# Tuning an antibody Fv against a DUF4258 protein

The target is a DUF4258 domain-containing protein from Actinomycetes: MVMDSYLFVEKTYENLATSGIPPLAVTDVLYSTPTVRRHFGSSLQVAGQDRDGAWLAVALVEDDDDDTYTVTGARHLDDDEIDAITRIIEKEER

The starting Fv, numbered sequentially along each chain, is: VH: QVQLVQSGAEVKKPGSSVKVSCKASGYTFTNYIANWVRQAPGQGLEWMGRVNIFKDITDYAEKFKKRVTITADKSTSTAYMELSSLRSEDTAVYYCARTSPAKYALAYWGQGTLVTVSS VL: EIVLTQSPDFQSVTPKEKVTITCSANSANSLRYWYQQKPDQSPKLWVHGTSNLASGVPSRFSGSGSGTDFTLTINSLEAEDAATYYCHHFDSGVWTFGGGTKVEIK

Here is the predicted structure of the unmutated complex.
Amino acid sequence: MVMDSYLFVEKTYENLATSGIPPLAVTDVLYSTPTVRRHFGSSLQVAGQDRDGAWLAVALVEDDDDDTYTVTGARHLDDDEIDAITRIIEKEER
Amino acid sequence: QVQLVQSGAEVKKPGSSVKVSCKASGYTFTNYIANWVRQAPGQGLEWMGRVNIFKDITDYAEKFKKRVTITADKSTSTAYMELSSLRSEDTAVYYCARTSPAKYALAYWGQGTLVTVSS
Amino acid sequence: EIVLTQSPDFQSVTPKEKVTITCSANSANSLRYWYQQKPDQSPKLWVHGTSNLASGVPSRFSGSGSGTDFTLTINSLEAEDAATYYCHHFDSGVWTFGGGTKVEIK
């Protein structure tokens, strides 16, 4: 199993608490499929649904170690964002 | 305008089964979880189970696990709950409810379906 | 198994008085939701995330709590607030309701 490393630091937990998002929901999105992943330099955004129906965008920053990402926060997607994400997922599964 | 419209009231005999439908509109059906909750006359709310349509995952409350089947038909945007081996204590109003995208809250509810189990 | 205990089961309260409803769980670290239900109606989401009022909920309502103990408060009871209130718990794919608290106008 080849996996990126995802780090949850104290600031991560503070940001998730402010957003009302359990850390377990974030790990479920990061380790499950399907997701939409988008890189902008050292930034990574991962969008997906946890098993319990919450749709999240997770923000990550790549550390100096190439395979390590620090979770900086997460937010809930609105209905339009969810529709856009699921259209991308459906296209990729074909 | 999110709407959940349920099938009509039913009168059933003990030992039979009932299948209640919940037609969804005003949102992308496959993106949200459909939940089933019941309420016996004069009693509280009791969660029965759910289907995560997007991930194709079902979860049932332990009390109902052996008798309930929850399904969804993507082509008609309709969720179903089937309860078998009916008893008189299964007399209740059965609700479908959808989760909110931001929370695990049951933000949208159907109108309810009265199922009466009597001999 | 998660058990939610609501207190009281029933309150009859003079208009304009304060109402306090409690919900206690046998397990910590769970988000709390509150629903209002009037006779012959479907439940309505009332509070989410412990303290966030749902759209259209009057500011006389407030939610609070942490750990295992949560409250719903009506600072000054109005006639339209007579209803049954349910707390709701979600943990690890399991959804549990409290037994309900019926609030009536005295």

The heavy chain covers a site built from strands, loops and a helix. CDR-H1 meets the target helix carrying D79, I82, D83 and T86, while CDR-H2 and CDR-H3 flank the target's Q49–W55 segment and its acidic D50 and D52. All structures and binding effects here are computed predictions, not measurements. Each candidate is compared with the parent, the best design so far.

## 1. Heavy I33L, heavy N52Y and light L31P

With these mutations, predicted binding drops sharply, and no reliable pose emerges. In the parent, heavy I33 rests on target D52 and G53, heavy N52 hydrogen-bonds to target Q49 and the R51 backbone, and light L31 grazes target G20. Tyrosine may crowd the asparagine's polar niche, but the mutations cannot be separated.

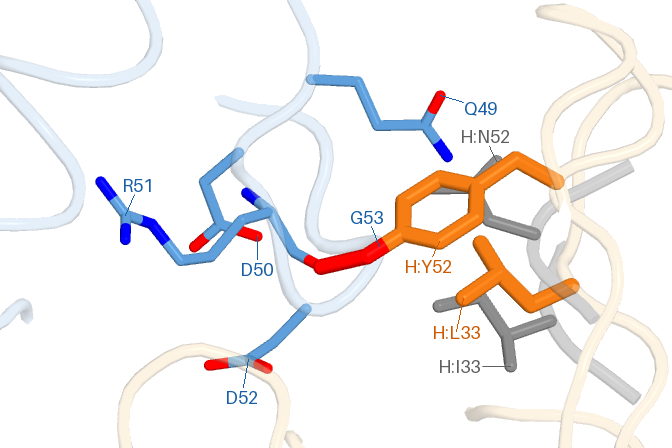
Heavy N52Y and I33L near target Q49–G53, with old side chains gray, new ones orange and target residues blue. Each close-up shows one of several predicted models, with close polar atoms joined by dashes; only those that persist from model to model count as bonds in the text.

## 2. Heavy I33N and F54M

Modelled binding deteriorates versus the parent. Heavy N33 adds backbone hydrogen bonds to target R51 and D52, but heavy M54 keeps only target P34 and W55, giving up Q49, T86 and I89. Losing the ring's broad coverage plausibly outweighs the polar gains.

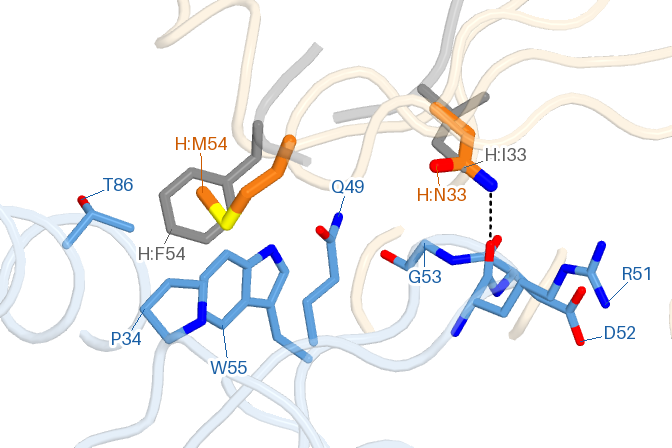
Heavy F54M and I33N with target P34, R51, D52 and W55.

## 3. Heavy P101S and A102P

Where these mutations are made, predicted affinity is preserved. Either residue at heavy 101 only brushes the target. Heavy P102 still lies against target H76 but, having no amide hydrogen, loses the alanine's backbone hydrogen bond. This loop tip seems tolerant, though the parent stays.

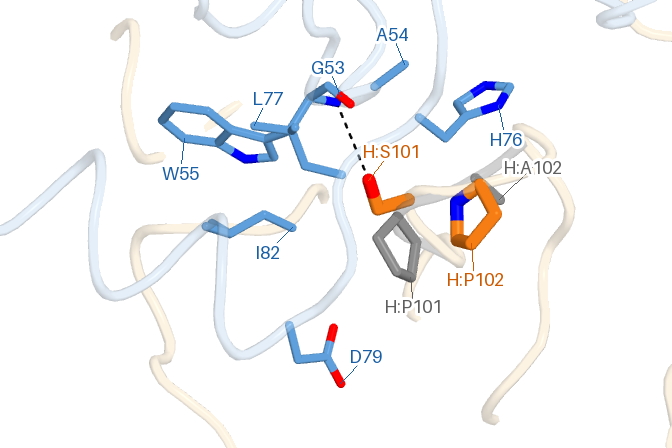
Heavy P101S and A102P near target H76, L77 and I82.

## 4. Heavy Y32P

Per the model, heavy Y32P probably impairs recognition severely, leaving no dependable pose. The tyrosine hydrogen-bonds to target D79 and leans on I82. Proline offers neither hydroxyl nor aromatic ring, and may also distort CDR-H1.

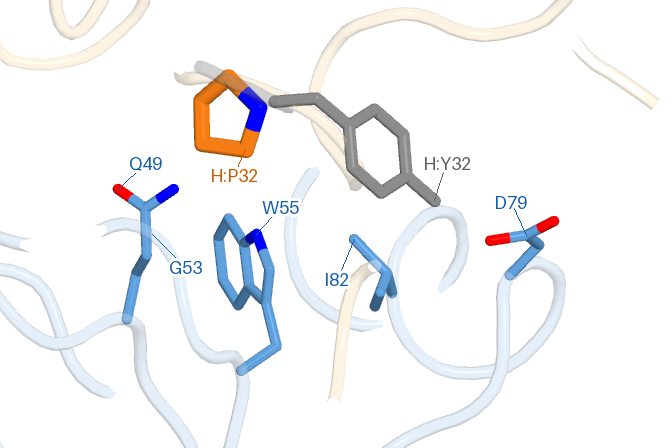
Heavy Y32P, overlaid on the parent's pose, near target D79 and I82.

## 5. Light F90K

With light F90K, predicted binding stays put, and the parent is retained. Lysine keeps the phenylalanine's contact with target D52 and adds a salt bridge. Meanwhile heavy R50 stops packing on D52, and heavy N52 cedes its hydrogen bond with the target R51 backbone to heavy R50. Gains and losses apparently cancel.

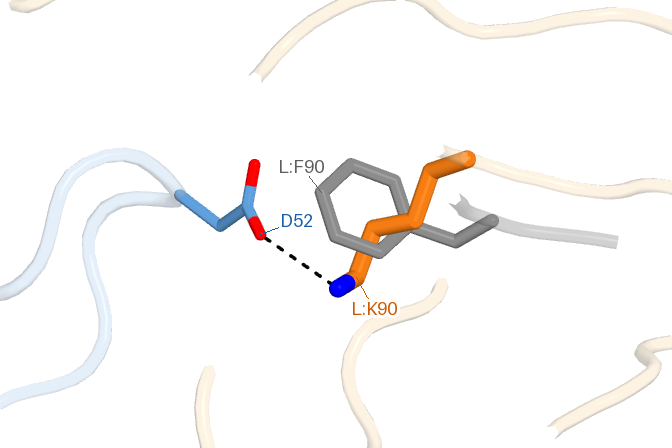
Light F90K beside target D52.

## 6. Heavy N31D, N52P and Y104F

Modelled binding deteriorates steeply, with no trustworthy pose. Each mutation removes a hydrogen-bond donor facing a polar partner: heavy N31 bonds to target D83, heavy N52 to target Q49, and heavy Y104 to target D50. Any of these losses could contribute.

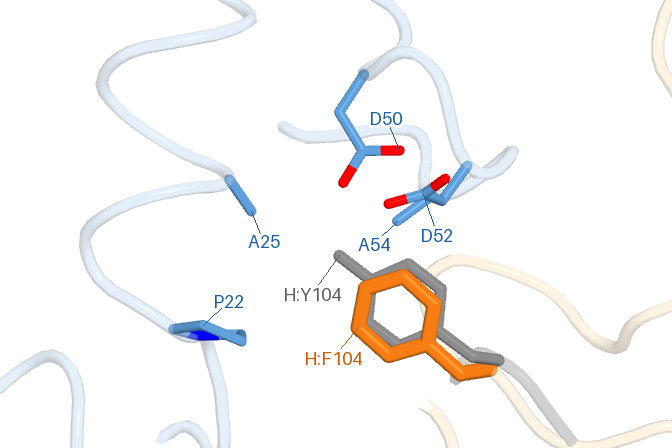
Heavy Y104F, overlaid on the parent's pose, near target P22, D50 and D52.

## 7. Heavy Y32V

Where heavy Y32V is made, predicted affinity plunges and the pose becomes uncertain. Valine is hydrophobic but short, and cannot hydrogen-bond to target D79. Since it fares like proline without the same backbone constraint, the tyrosine's reach and hydroxyl probably matter.

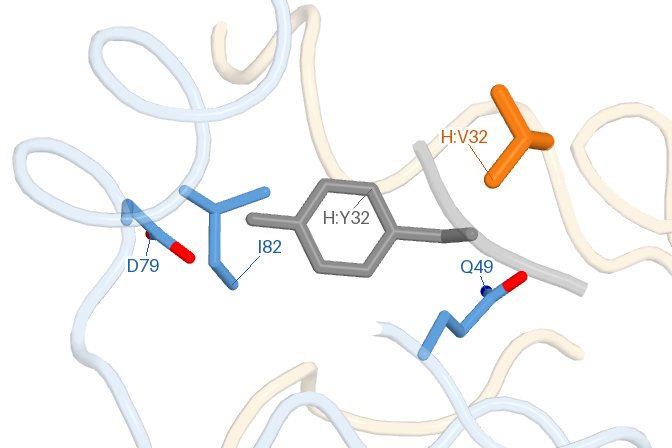
Heavy Y32V, overlaid on the parent's pose, near target D79 and I82.

## 8. Heavy R50E, F54Y and Y104R

Per the model, this combination probably cripples recognition, and no convincing pose remains. Heavy R50 forms a salt bridge with target D52, so glutamate would turn attraction into repulsion. That is one suspect, but heavy F54Y also brings a hydroxyl to a largely nonpolar patch, and heavy Y104R removes a ring lying against target P22 and A54.

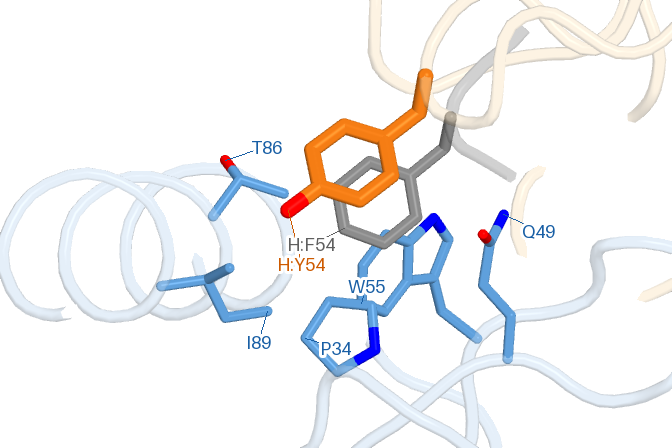
Heavy F54Y among target P34, Q49, W55, T86 and I89.

## 9. Heavy T28V and P101K

Here predicted binding falls a long way, without a settled pose. Valine mimics the shape of heavy T28 but cannot make its hydrogen bond to target D83. Heavy P101 has only glancing contacts, and lysine may be too long there. Neither effect is isolated.

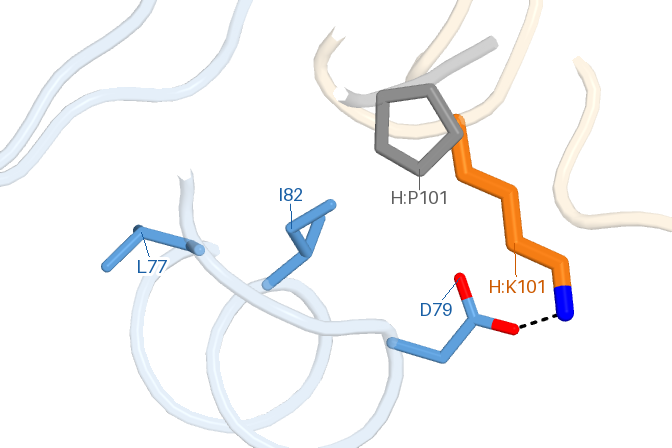
Heavy P101K near target L77, D79 and I82.

## 10. Heavy K55Y and light F90A

Modelled binding deteriorates greatly, and the Fv cannot be placed reliably. Heavy K55 hydrogen-bonds to the backbone of target T33 and Q49 and lies against D50, a setting suited to a flexible cation. Tyrosine is a poor stand-in, and light A90 probably falls short of target D52.

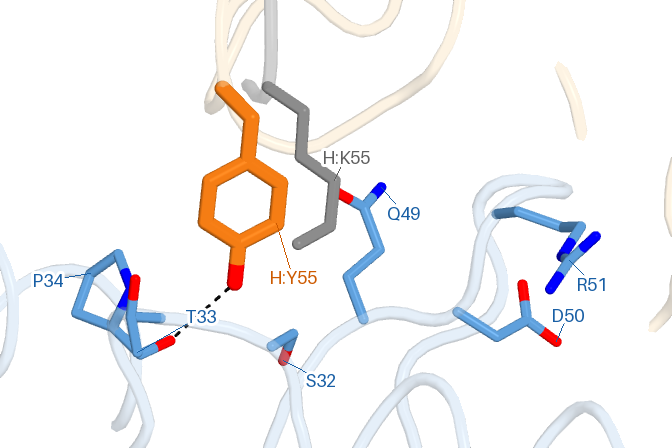
Heavy K55Y near target T33, Q49 and D50.

## 11. Heavy N31D

With heavy N31D alone, predicted affinity slips. Aspartate keeps the packing on target I82 and T86 and the backbone hydrogen bond to W55, but loses the bonds to Q49 and D83. Its charge now sits close to target D83, making repulsion a likely cause. The smaller penalty suggests that candidate 6 also suffered from its other mutations.

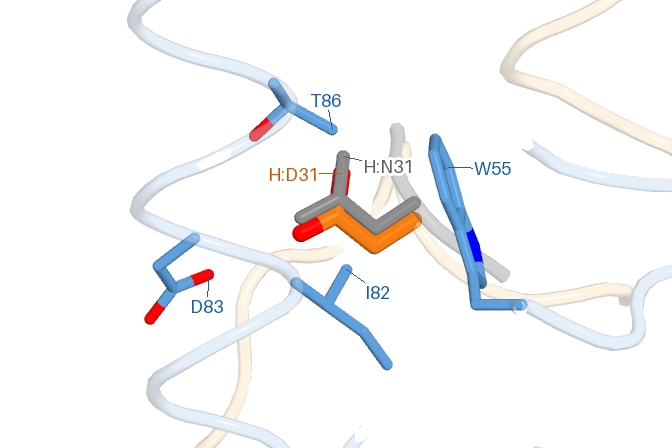
Heavy N31D beside target W55, I82, D83 and T86.

## 12. Heavy K103G and light S30Y

Per the model, this pair probably enhances recognition, and it becomes the parent. Light S30 has no consistent contact, whereas tyrosine reaches target P22 and P23, and light L31 also settles against P22. Aromatic rings pack well on proline. Heavy G103 trades the lysine's faint contact with target H76 for equally faint ones with D52–A54; it may ease the loop's fit, so the credit cannot be assigned.

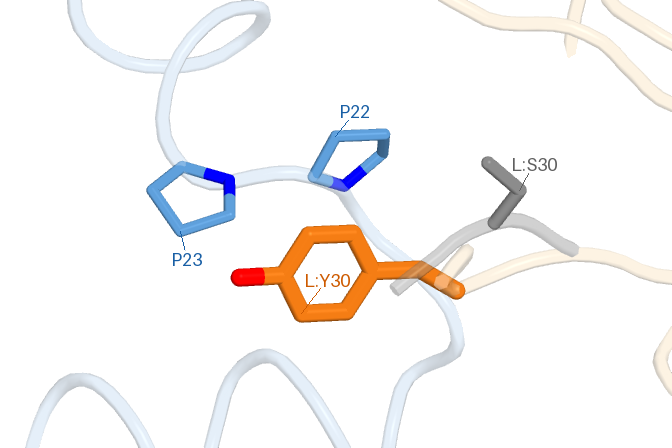
Light S30Y beside target P22 and P23, with the old binder overlaid on the new pose.

## 13. Heavy R98L and light L31Y

Predicted binding goes down sharply. Light Y31 meets target P22 just as leucine does. Heavy L98 loses the arginine's marginal contact with target D79, and heavy Y32 comes away from target I82. The arginine may support CDR-H1, but these modest contact changes do not fully explain the drop.

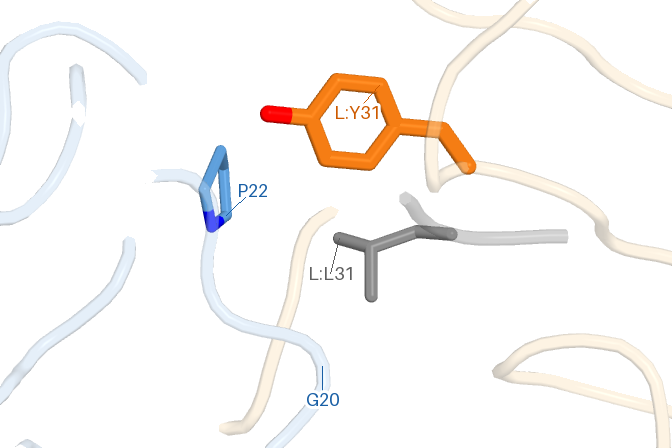
Light L31Y near target G20 and P22.

## 14. Heavy I33V

Modelled binding improves over the parent, and heavy I33V is carried forward. Valine sits more lightly on target D52 and G53, while heavy N31 gains packing on target T86 and heavy A102 loses packing on target H76. A slightly smaller side chain may let the loops seat better, though the contacts alone do not establish this.

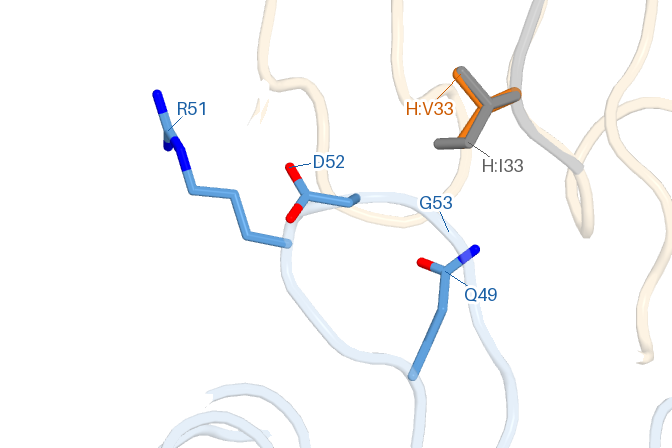
Heavy I33V near target Q49, R51, D52 and G53.

## 15. Heavy P101S, heavy A102K and light F90N

Where these mutations are made, predicted affinity climbs, and all are kept. Heavy S101 now lies against target D78, and heavy K102 exchanges the alanine's backbone hydrogen bond to target H76 for packing on H76 and D78. Light N90 replaces packing on target D52 with a hydrogen bond, joined by the light G93 backbone. Polar groups plausibly suit these acidic spots, offsetting lost contacts such as heavy F54 with target P34. No mutation is isolated, and heavy P101S also appears in the neutral candidate 3.

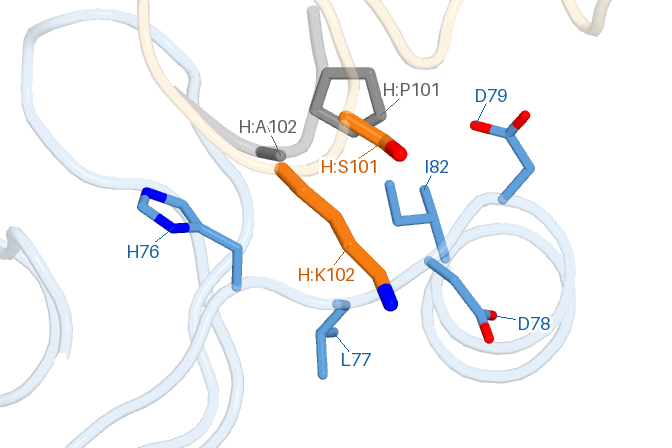
Heavy P101S and A102K near target H76, D78 and I82.

## What this target wants

The best design is candidate 15, predicted to bind far better than the start, with a confidently modelled interface. It carries heavy I33V, P101S, A102K and K103G, plus light S30Y and F90N: VH: QVQLVQSGAEVKKPGSSVKVSCKASGYTFTNYVANWVRQAPGQGLEWMGRVNIFKDITDYAEKFKKRVTITADKSTSTAYMELSSLRSEDTAVYYCARTSSKGYALAYWGQGTLVTVSS VL: EIVLTQSPDFQSVTPKEKVTITCSANSANYLRYWYQQKPDQSPKLWVHGTSNLASGVPSRFSGSGSGTDFTLTINSLEAEDAATYYCHHNDSGVWTFGGGTKVEIK

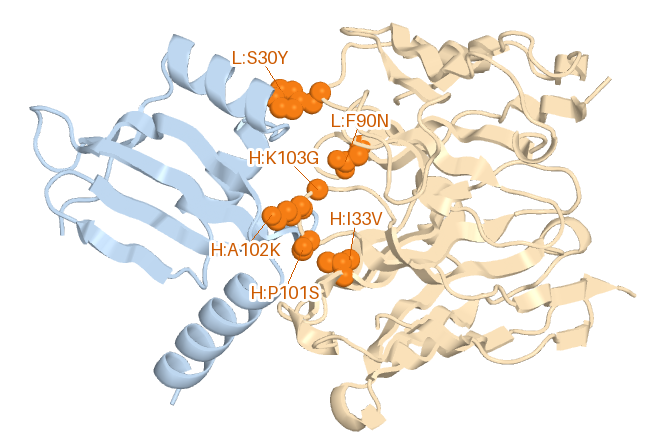
The whole final complex, target pale blue and binder pale orange, with side chains that differ from the start as orange spheres.

The predictions favor answering the target's aspartates with hydrogen-bond donors and positive charge. Heavy T28 and N31 serve target D83, heavy Y32 serves D79, and heavy Y104 serves D50. Target D52 is surrounded by heavy R50 and light N90, G93 and W95. Heavy N52 and K55 meet target Q49, while heavy S101 and K102 lie against target D78.

Aromatic rings suit the nonpolar patches: heavy F54 on target W55, T86 and I89, and light Y30 on target A17 and I21–P23. Over target G53, a compact valine is favored at heavy 33.

The clearest things to avoid, judging from single mutations, are replacing heavy Y32 with a small nonpolar residue and putting an acid at heavy 31. Combined mutations also argue, less directly, against reversing the charge of heavy R50 or disturbing heavy N52, F54 and Y104.